Researcher: The target is the hydrogenase maturation factor HypA from Hyphomicrobiaceae.

Target sequence: MHELTIASALVEQVCDHARDRGASRVGSIRIRMGALSGIAKALHFCFPSAAKGTLCDGAVLYIDEVPLTVMCVRCDAIKTPSGHYNFRCPDCGHPTPKVITGREMQLASIELVGADAPPAGAHASAGATDNSLSSQGI

Starting minibinder: GLDEIYDYLFYQRVQFYKNAFRKAKENGEDLSKFKRFFKKHLREEAEEMLEAVKDDPKLYKKVKKSAKKYMKELKEFFEEQSQ

Backbone model:
Amino acid sequence: MHELTIASALVEQVCDHARDRGASRVGSIRIRMGALSGIAKALHFCFPSAAKGTLCDGAVLYIDEVPLTVMCVRCDAIKTPSGHYNFRCPDCGHPTPKVITGREMQLASIELVGADAPPAGAHASAGATDNSLSSQGI
Amino acid sequence: GLDEIYDYLFYQRVQFYKNAFRKAKENGEDLSKFKRFFKKHLREEAEEMLEAVKDDPKLYKKVKKSAKKYMKELKEFFEEQSQ
């Protein structure tokens, strides 16, 4: 029975991408992480261990924070609380349990070393020059 | 209520720490370093949550109870893993 950590799952996903592109290693990883996760420091601490012996070994991990936003049903508007653990409307004080942003955990980009593919780096959109232009996925 | 949100946030942190600790153990890492870091980090997160609710005494009390519960759970987990 296998339990994957968030760090191991990230490494596995990045390594799959790197192998698909023929890279010899991963230079850096950029992720978007919601402020509510509260694990950015822990992920930085754990990432070297999870990456050891993989294509991600030695990669630099960048974590971009996505701020907390919530819905205030009384104001009928999205609000930015004063702190990412404050679940009250900053304007009316009503409880705001409905989170709009701040729970994200998204791979934003990776930087590959030794890849044999053209620079396709933007977001998974293919470069135009070698007919890998579009993922014609059905 | 709102107290259930904070309880769930503690739950998520502790699940992350447990899974990361198990992986470190499988990899033969220095477990004392991981244990020290996760205990400190959970305490720091609890302090931030308590600060955010300091002006609501009822909620503060419930969040503090959750923090104590999850700190105890993590301590017991580390003791189990030391066998």

Modeller: All structures here are predicted, and every binding outcome is computed from them rather than measured.

Researcher: What comes of changing the binder's leucine 2 to tyrosine and phenylalanine 37 to isoleucine?

Modeller: The pair is computed to be strongly unfavorable, so the start remains the running best. Tyr2 gains a hydrogen bond to the backbone of target Phe87 but loses target Pro97. Where Phe37 covers target Lys41, Ala42 and Phe45, Ile37 reaches only Phe45. Either substitution could be responsible.

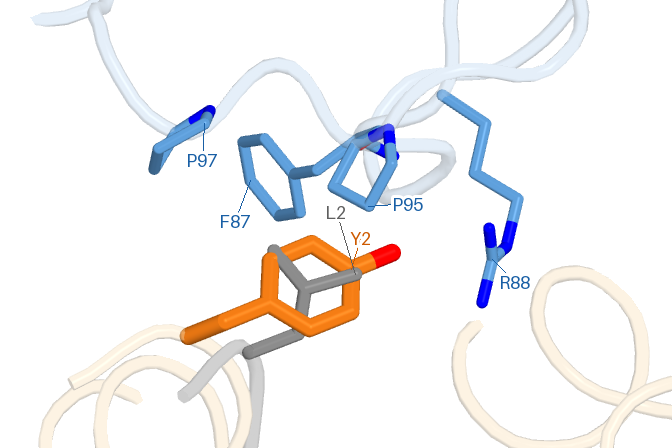
Leucine 2 to tyrosine near target Phe87, Pro95 and Pro97, with the old side chain gray, the new one orange and target residues blue. The close-ups each come from a single predicted structure, whose polar contacts are dashed; the text goes by what most predictions agree on, which may be fewer bonds.

Researcher: And phenylalanine 34 to tyrosine, in the binder's second helix?

Modeller: This is computed to be favorable and is carried forward. Both rings rest against target Phe45, and the added hydroxyl makes no new bond to the target, so the contacts leave the gain unexplained.

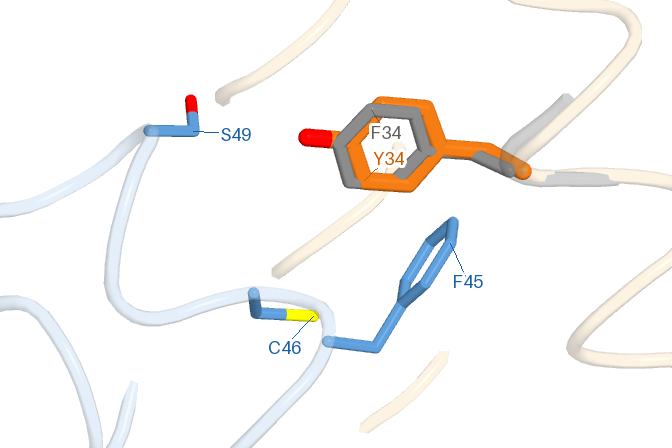
Phenylalanine 34 to tyrosine, with target Phe45, Cys46 and Ser49.

Researcher: What about alanine 20 to isoleucine, in the first helix?

Modeller: It is computed to be very unfavorable and is dropped. Alanine only grazes target Thr5 and Cys46. Isoleucine presses against both, while binder Phe16 and Phe38 lose that cysteine, suggesting that the branched side chain crowds its neighbors.

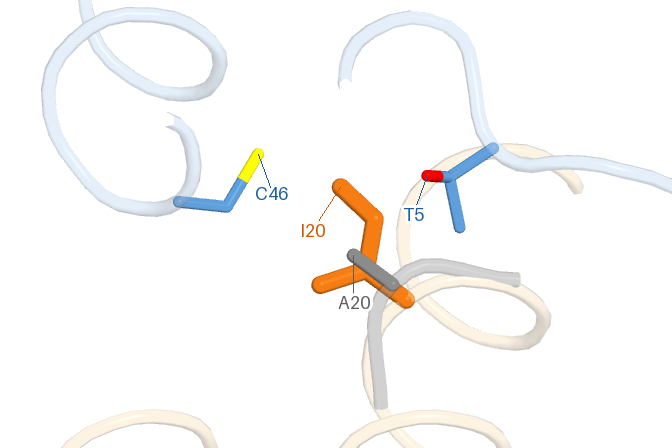
Alanine 20 to isoleucine beside target Thr5 and Cys46.

Researcher: How does glutamate 29 to aspartate fare, in the binder's loop?

Modeller: The step is computed to be neutral, and Glu29 stays. Though shorter, aspartate still hydrogen-bonds to target Ser49.

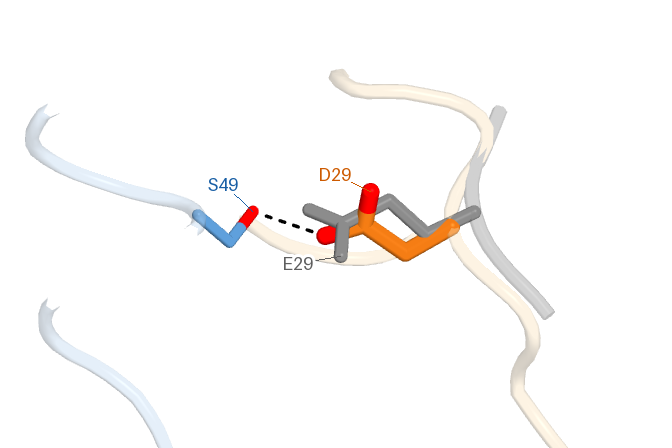
Glutamate 29 to aspartate, with target Ser49.

Researcher: And the binder's phenylalanine 37 to tryptophan?

Modeller: That substitution is computed to be strongly unfavorable and is not kept. Tryptophan touches the same three target residues, but binder His41 loses its hydrogen bond to the backbone of target Gly38. The larger ring may disturb the local fit.

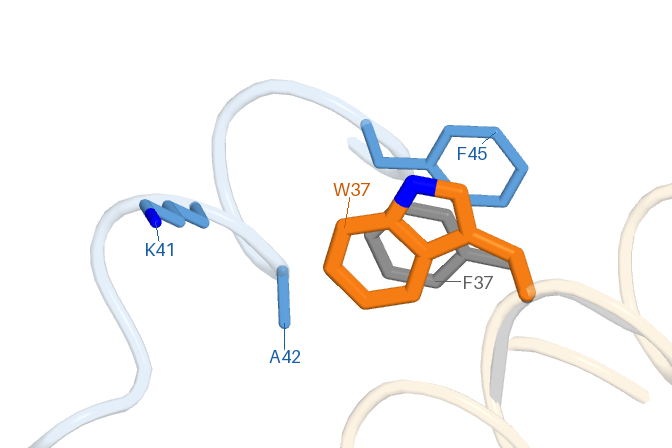
Phenylalanine 37 to tryptophan, with target Lys41, Ala42 and Phe45.

Researcher: What does tyrosine 17 to aspartate do in the first helix?

Modeller: Computed to be favorable, it joins the running best. Tyrosine only brushes target Ala42, and aspartate has no lasting target contact, so the benefit may be indirect. Binder Leu9 picks up target Leu36 and binder Glu44 forms a salt bridge with target Lys41, although binder Arg13 loses its bond to the backbone of target Ser37.

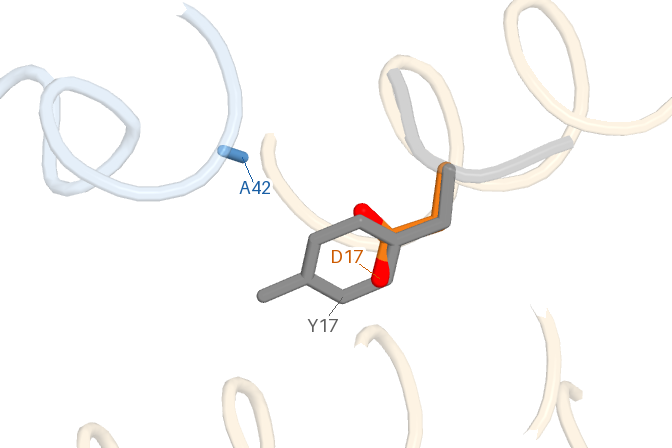
Tyrosine 17 to aspartate near target Ala42.

Researcher: How about the binder's phenylalanine 37 to valine?

Modeller: Valine is computed to be unfavorable here, so Phe37 stays. The smaller side chain keeps target Phe45 but gives up Lys41 and Ala42, probably leaving that part of the target helix less well covered.

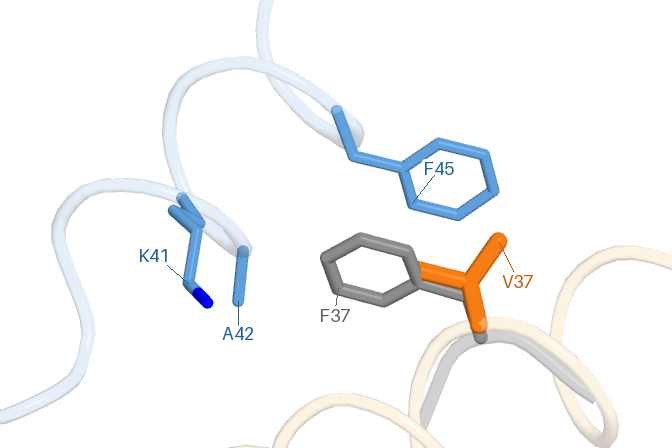
Phenylalanine 37 to valine, with target Lys41, Ala42 and Phe45.

Researcher: Suppose the binder combines leucine 2 to tyrosine, arginine 13 to leucine, phenylalanine 37 to aspartate and methionine 49 to tyrosine?

Modeller: The set is computed to be highly unfavorable and is discarded. The original residues all touch the target, at Phe87, Gly38, Phe45 and Tyr85 among others, but the variant cannot be placed reliably. A carboxylate beside target Phe45 could be costly, though no single cause is isolated.

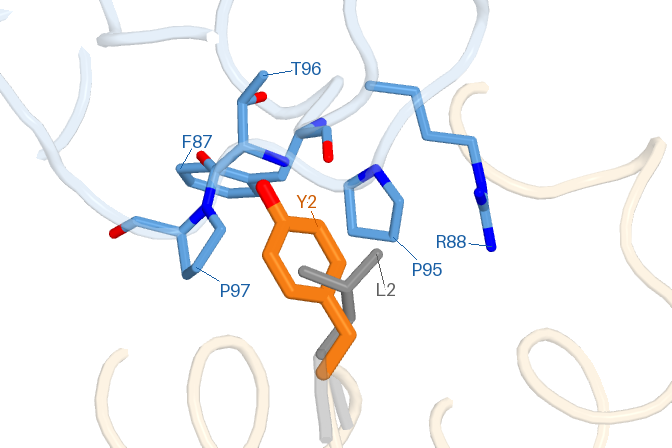
Leucine 2 to tyrosine, with the variant overlaid on the earlier design's pose near target Phe87, Pro95 and Pro97.

Researcher: And asparagine 19 to tyrosine, in the first helix?

Modeller: This step is computed to be very unfavorable, leaving the running best unchanged. Asparagine skims target Glu3 and Thr5, whereas tyrosine lies against target Ser8. Binder Phe16 loses target Ile6 and binder Lys23 loses target Thr5, so the bulky ring may shift the helix.

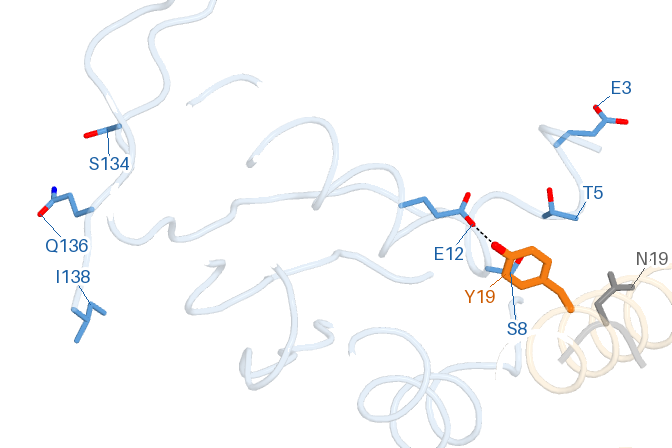
Asparagine 19 to tyrosine near target Glu3, Thr5 and Ser8.

Researcher: What of the binder's isoleucine 5 to methionine with glutamate 48 to asparagine?

Modeller: Together they are computed to make little difference, and neither is adopted. Met5 preserves the hydrophobic contact with target Phe87 and Pro97, and Asn48 still meets target Tyr85.

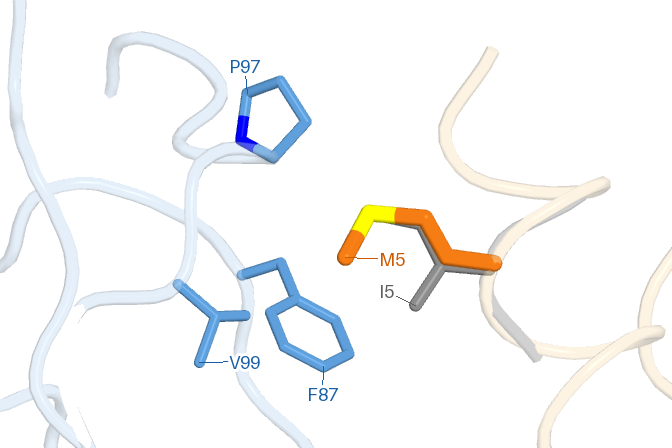
Isoleucine 5 to methionine, with target Phe87, Pro97 and Val99.

Researcher: How does tyrosine 8 to arginine do, in the first helix?

Modeller: It is computed to be strongly unfavorable, and Tyr8 remains. Neither side chain holds a steady contact with the target. Binder Lys23 loses target Thr5, but that hardly explains so large an effect.

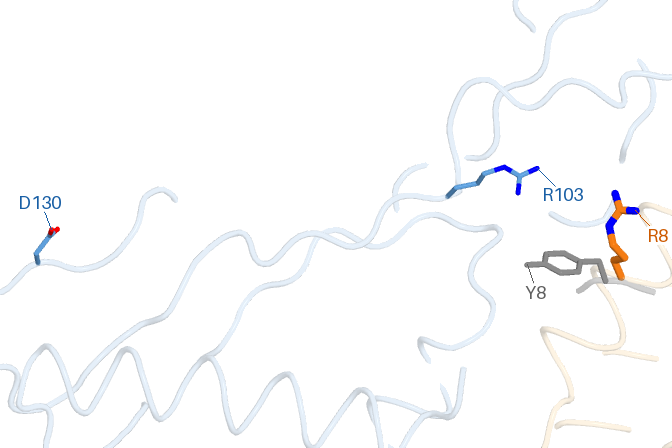
Tyrosine 8 to arginine, with target Arg103 and Asp130.

Researcher: And lysine 33 to glutamate with phenylalanine 37 to valine, in the second helix?

Modeller: The pair is computed to be unfavorable and is set aside. Position 33 touches target Phe45 with either charge, while Val37 again loses target Lys41 and Ala42. Valine alone fares similarly, so it may account for the result.

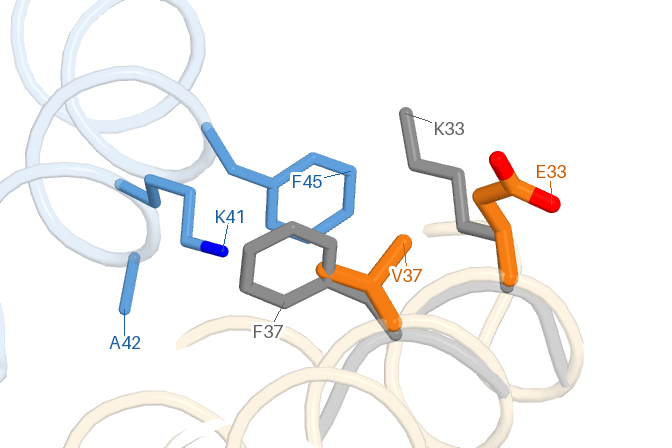
Phenylalanine 37 to valine and lysine 33 to glutamate, with target Lys41, Ala42 and Phe45.

Researcher: What about the binder's glutamate 44 to aspartate?

Modeller: The computed effect is neutral, and Glu44 stays. The shorter side chain loses the salt bridge to target Lys41, which suggests that this bridge contributes little.

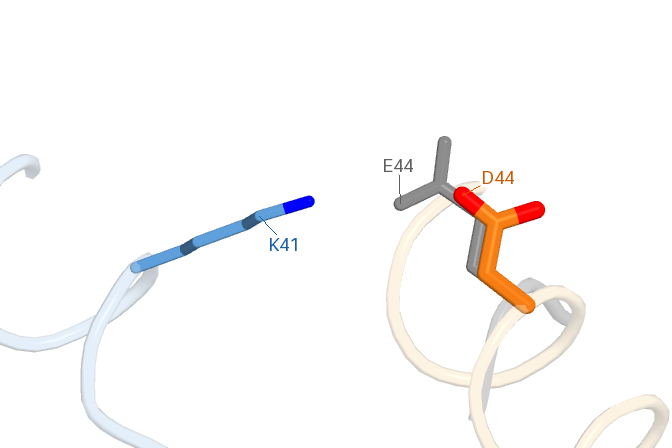
Glutamate 44 to aspartate beside target Lys41.

Researcher: What if the binder takes arginine 13 to tryptophan, glutamine 15 to valine, phenylalanine 16 to glutamate and phenylalanine 37 to leucine?

Modeller: That combination is computed to be highly unfavorable and is dropped. No trustworthy bound arrangement emerges. Phe16 normally nestles among target Ile6, Ile39, Ala42 and Cys46, where burying a charge is plausibly expensive, but the other substitutions may share the blame.

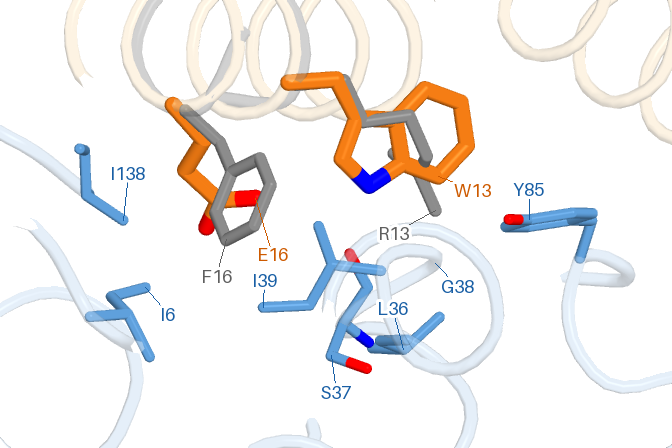
Phenylalanine 16 to glutamate and arginine 13 to tryptophan, overlaid on the earlier design's pose near target Ile6, Gly38, Ile39 and Tyr85.

Researcher: And the binder's arginine 13 to lysine with phenylalanine 37 to lysine?

Modeller: These are computed to be very unfavorable together, so the running best stands. Lys13 keeps target Gly38 but loses arginine's packing and hydrogen bond with target Tyr85. Lys37 retains only target Phe45 and brings charge to a largely nonpolar patch. Their effects cannot be separated.

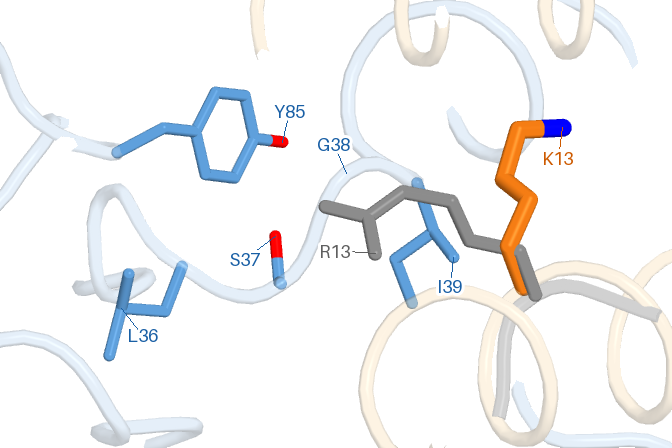
Arginine 13 to lysine, with target Leu36, Gly38 and Tyr85.

Researcher: How about the binder's glutamine 12 to arginine with glutamate 48 to lysine?

Modeller: This step is computed to be favorable, and both are carried forward. Gln12 only grazes the target's C-terminal end, whereas Arg12 lies against target Ile138 and hydrogen-bonds to its backbone. Lys48 keeps target Tyr85 and adds the neighboring His84. Either long side chain could supply the gain.

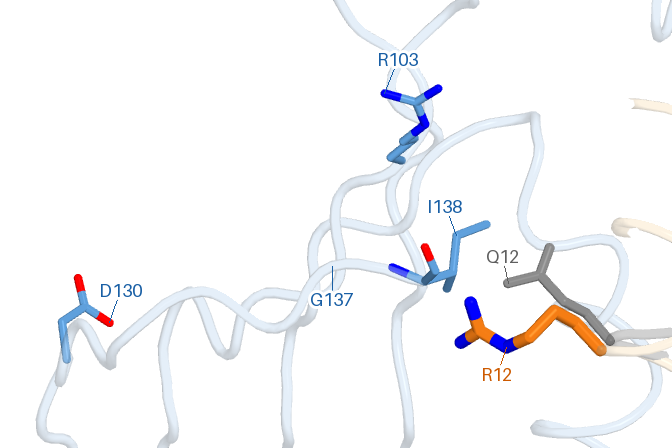
Glutamine 12 to arginine near target Gly137 and Ile138.

Researcher: What happens with the binder's arginine 13 to isoleucine, asparagine 19 to alanine, phenylalanine 37 to valine and histidine 41 to isoleucine?

Modeller: The four are computed to be favorable and give a new running best. Ile13 packs against target Gly38 in place of a backbone hydrogen bond, and Ala19 stays peripheral. Val37 again keeps only target Phe45, but now Ile41 adds target Ala42 to histidine's contact with target Lys41. Binder Phe38 gains target Ala42 and Phe45, and binder Phe16 gains target Leu43, while binder Arg12 stops packing against target Ile138. Hydrophobic neighbors may cover what valine leaves open, though no substitution can be credited alone.

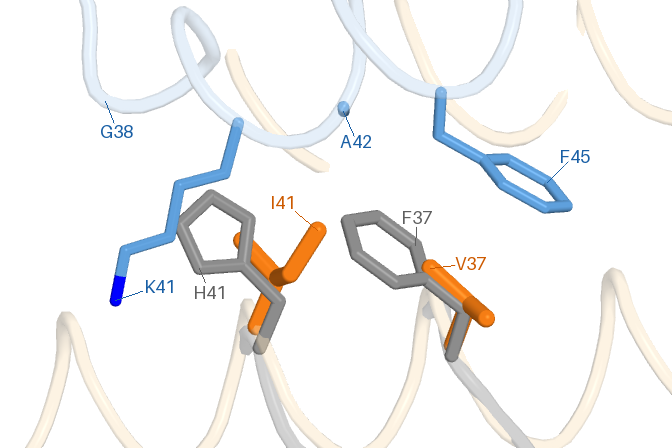
Histidine 41 to isoleucine and phenylalanine 37 to valine, with target Gly38, Lys41, Ala42 and Phe45.

Researcher: And the binder's tyrosine 6 to arginine with alanine 52 to phenylalanine?

Modeller: The pair is computed to be strongly unfavorable and is not kept. Tyr6 lies against target Tyr85 and Phe87 and hydrogen-bonds to the former's backbone, all of which arginine loses. Phe52 touches target Tyr85, as alanine does. Losing the Tyr6 ring is a likely cause, but crowding by Phe52 remains possible.

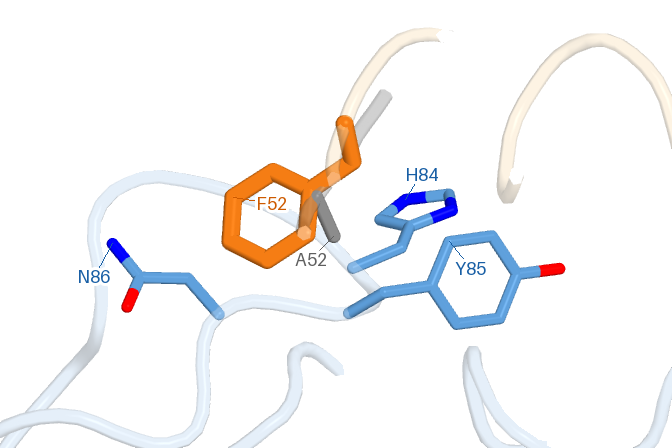
Alanine 52 to phenylalanine, with target His84, Tyr85 and Asn86.

Researcher: Which design is best overall?

Modeller: The one carrying Arg12, Ile13, Asp17, Ala19, Tyr34, Val37, Ile41 and Lys48, which is computed to be far more favorable than the start.

Its sequence: GLDEIYDYLFYRIVQFDKAAFRKAKENGEDLSKYKRVFKKILREEAEKMLEAVKDDPKLYKKVKKSAKKYMKELKEFFEEQSQ

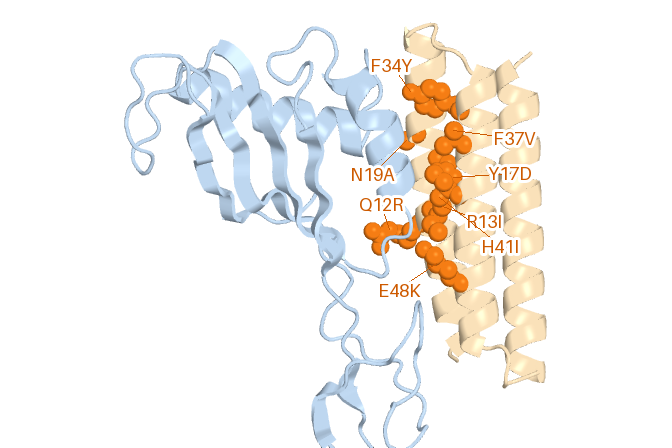
The final complex, with the target pale blue, the binder pale orange and side chains that differ from the start as orange spheres.

Researcher: What does this target want from a binder?

Modeller: The predictions favor hydrophobic coverage of two patches. Around target Tyr85, Phe87 and Pro97, they favor aliphatic binder residues at 2, 5 and 9, tyrosine at 6 and methionine at 49. Around target Gly38, Ala42, Phe45 and Cys46, they favor binder aromatics at 16, 34 and 38. Binder position 37 depends on its surroundings: phenylalanine beats valine or tryptophan as single substitutions, yet valine works alongside Ile13, Ala19 and Ile41.

At the edges, the predictions favor binder Arg12 and Lys48 as a pair and Asp17 over tyrosine, and they accept either acidic residue at 29 and 44. They argue against bulk at 19 and 20 and arginine at 8. Less certainly, since these appear only in combinations, they also disfavor charges in place of the binder's rings at 6, 16 and 37.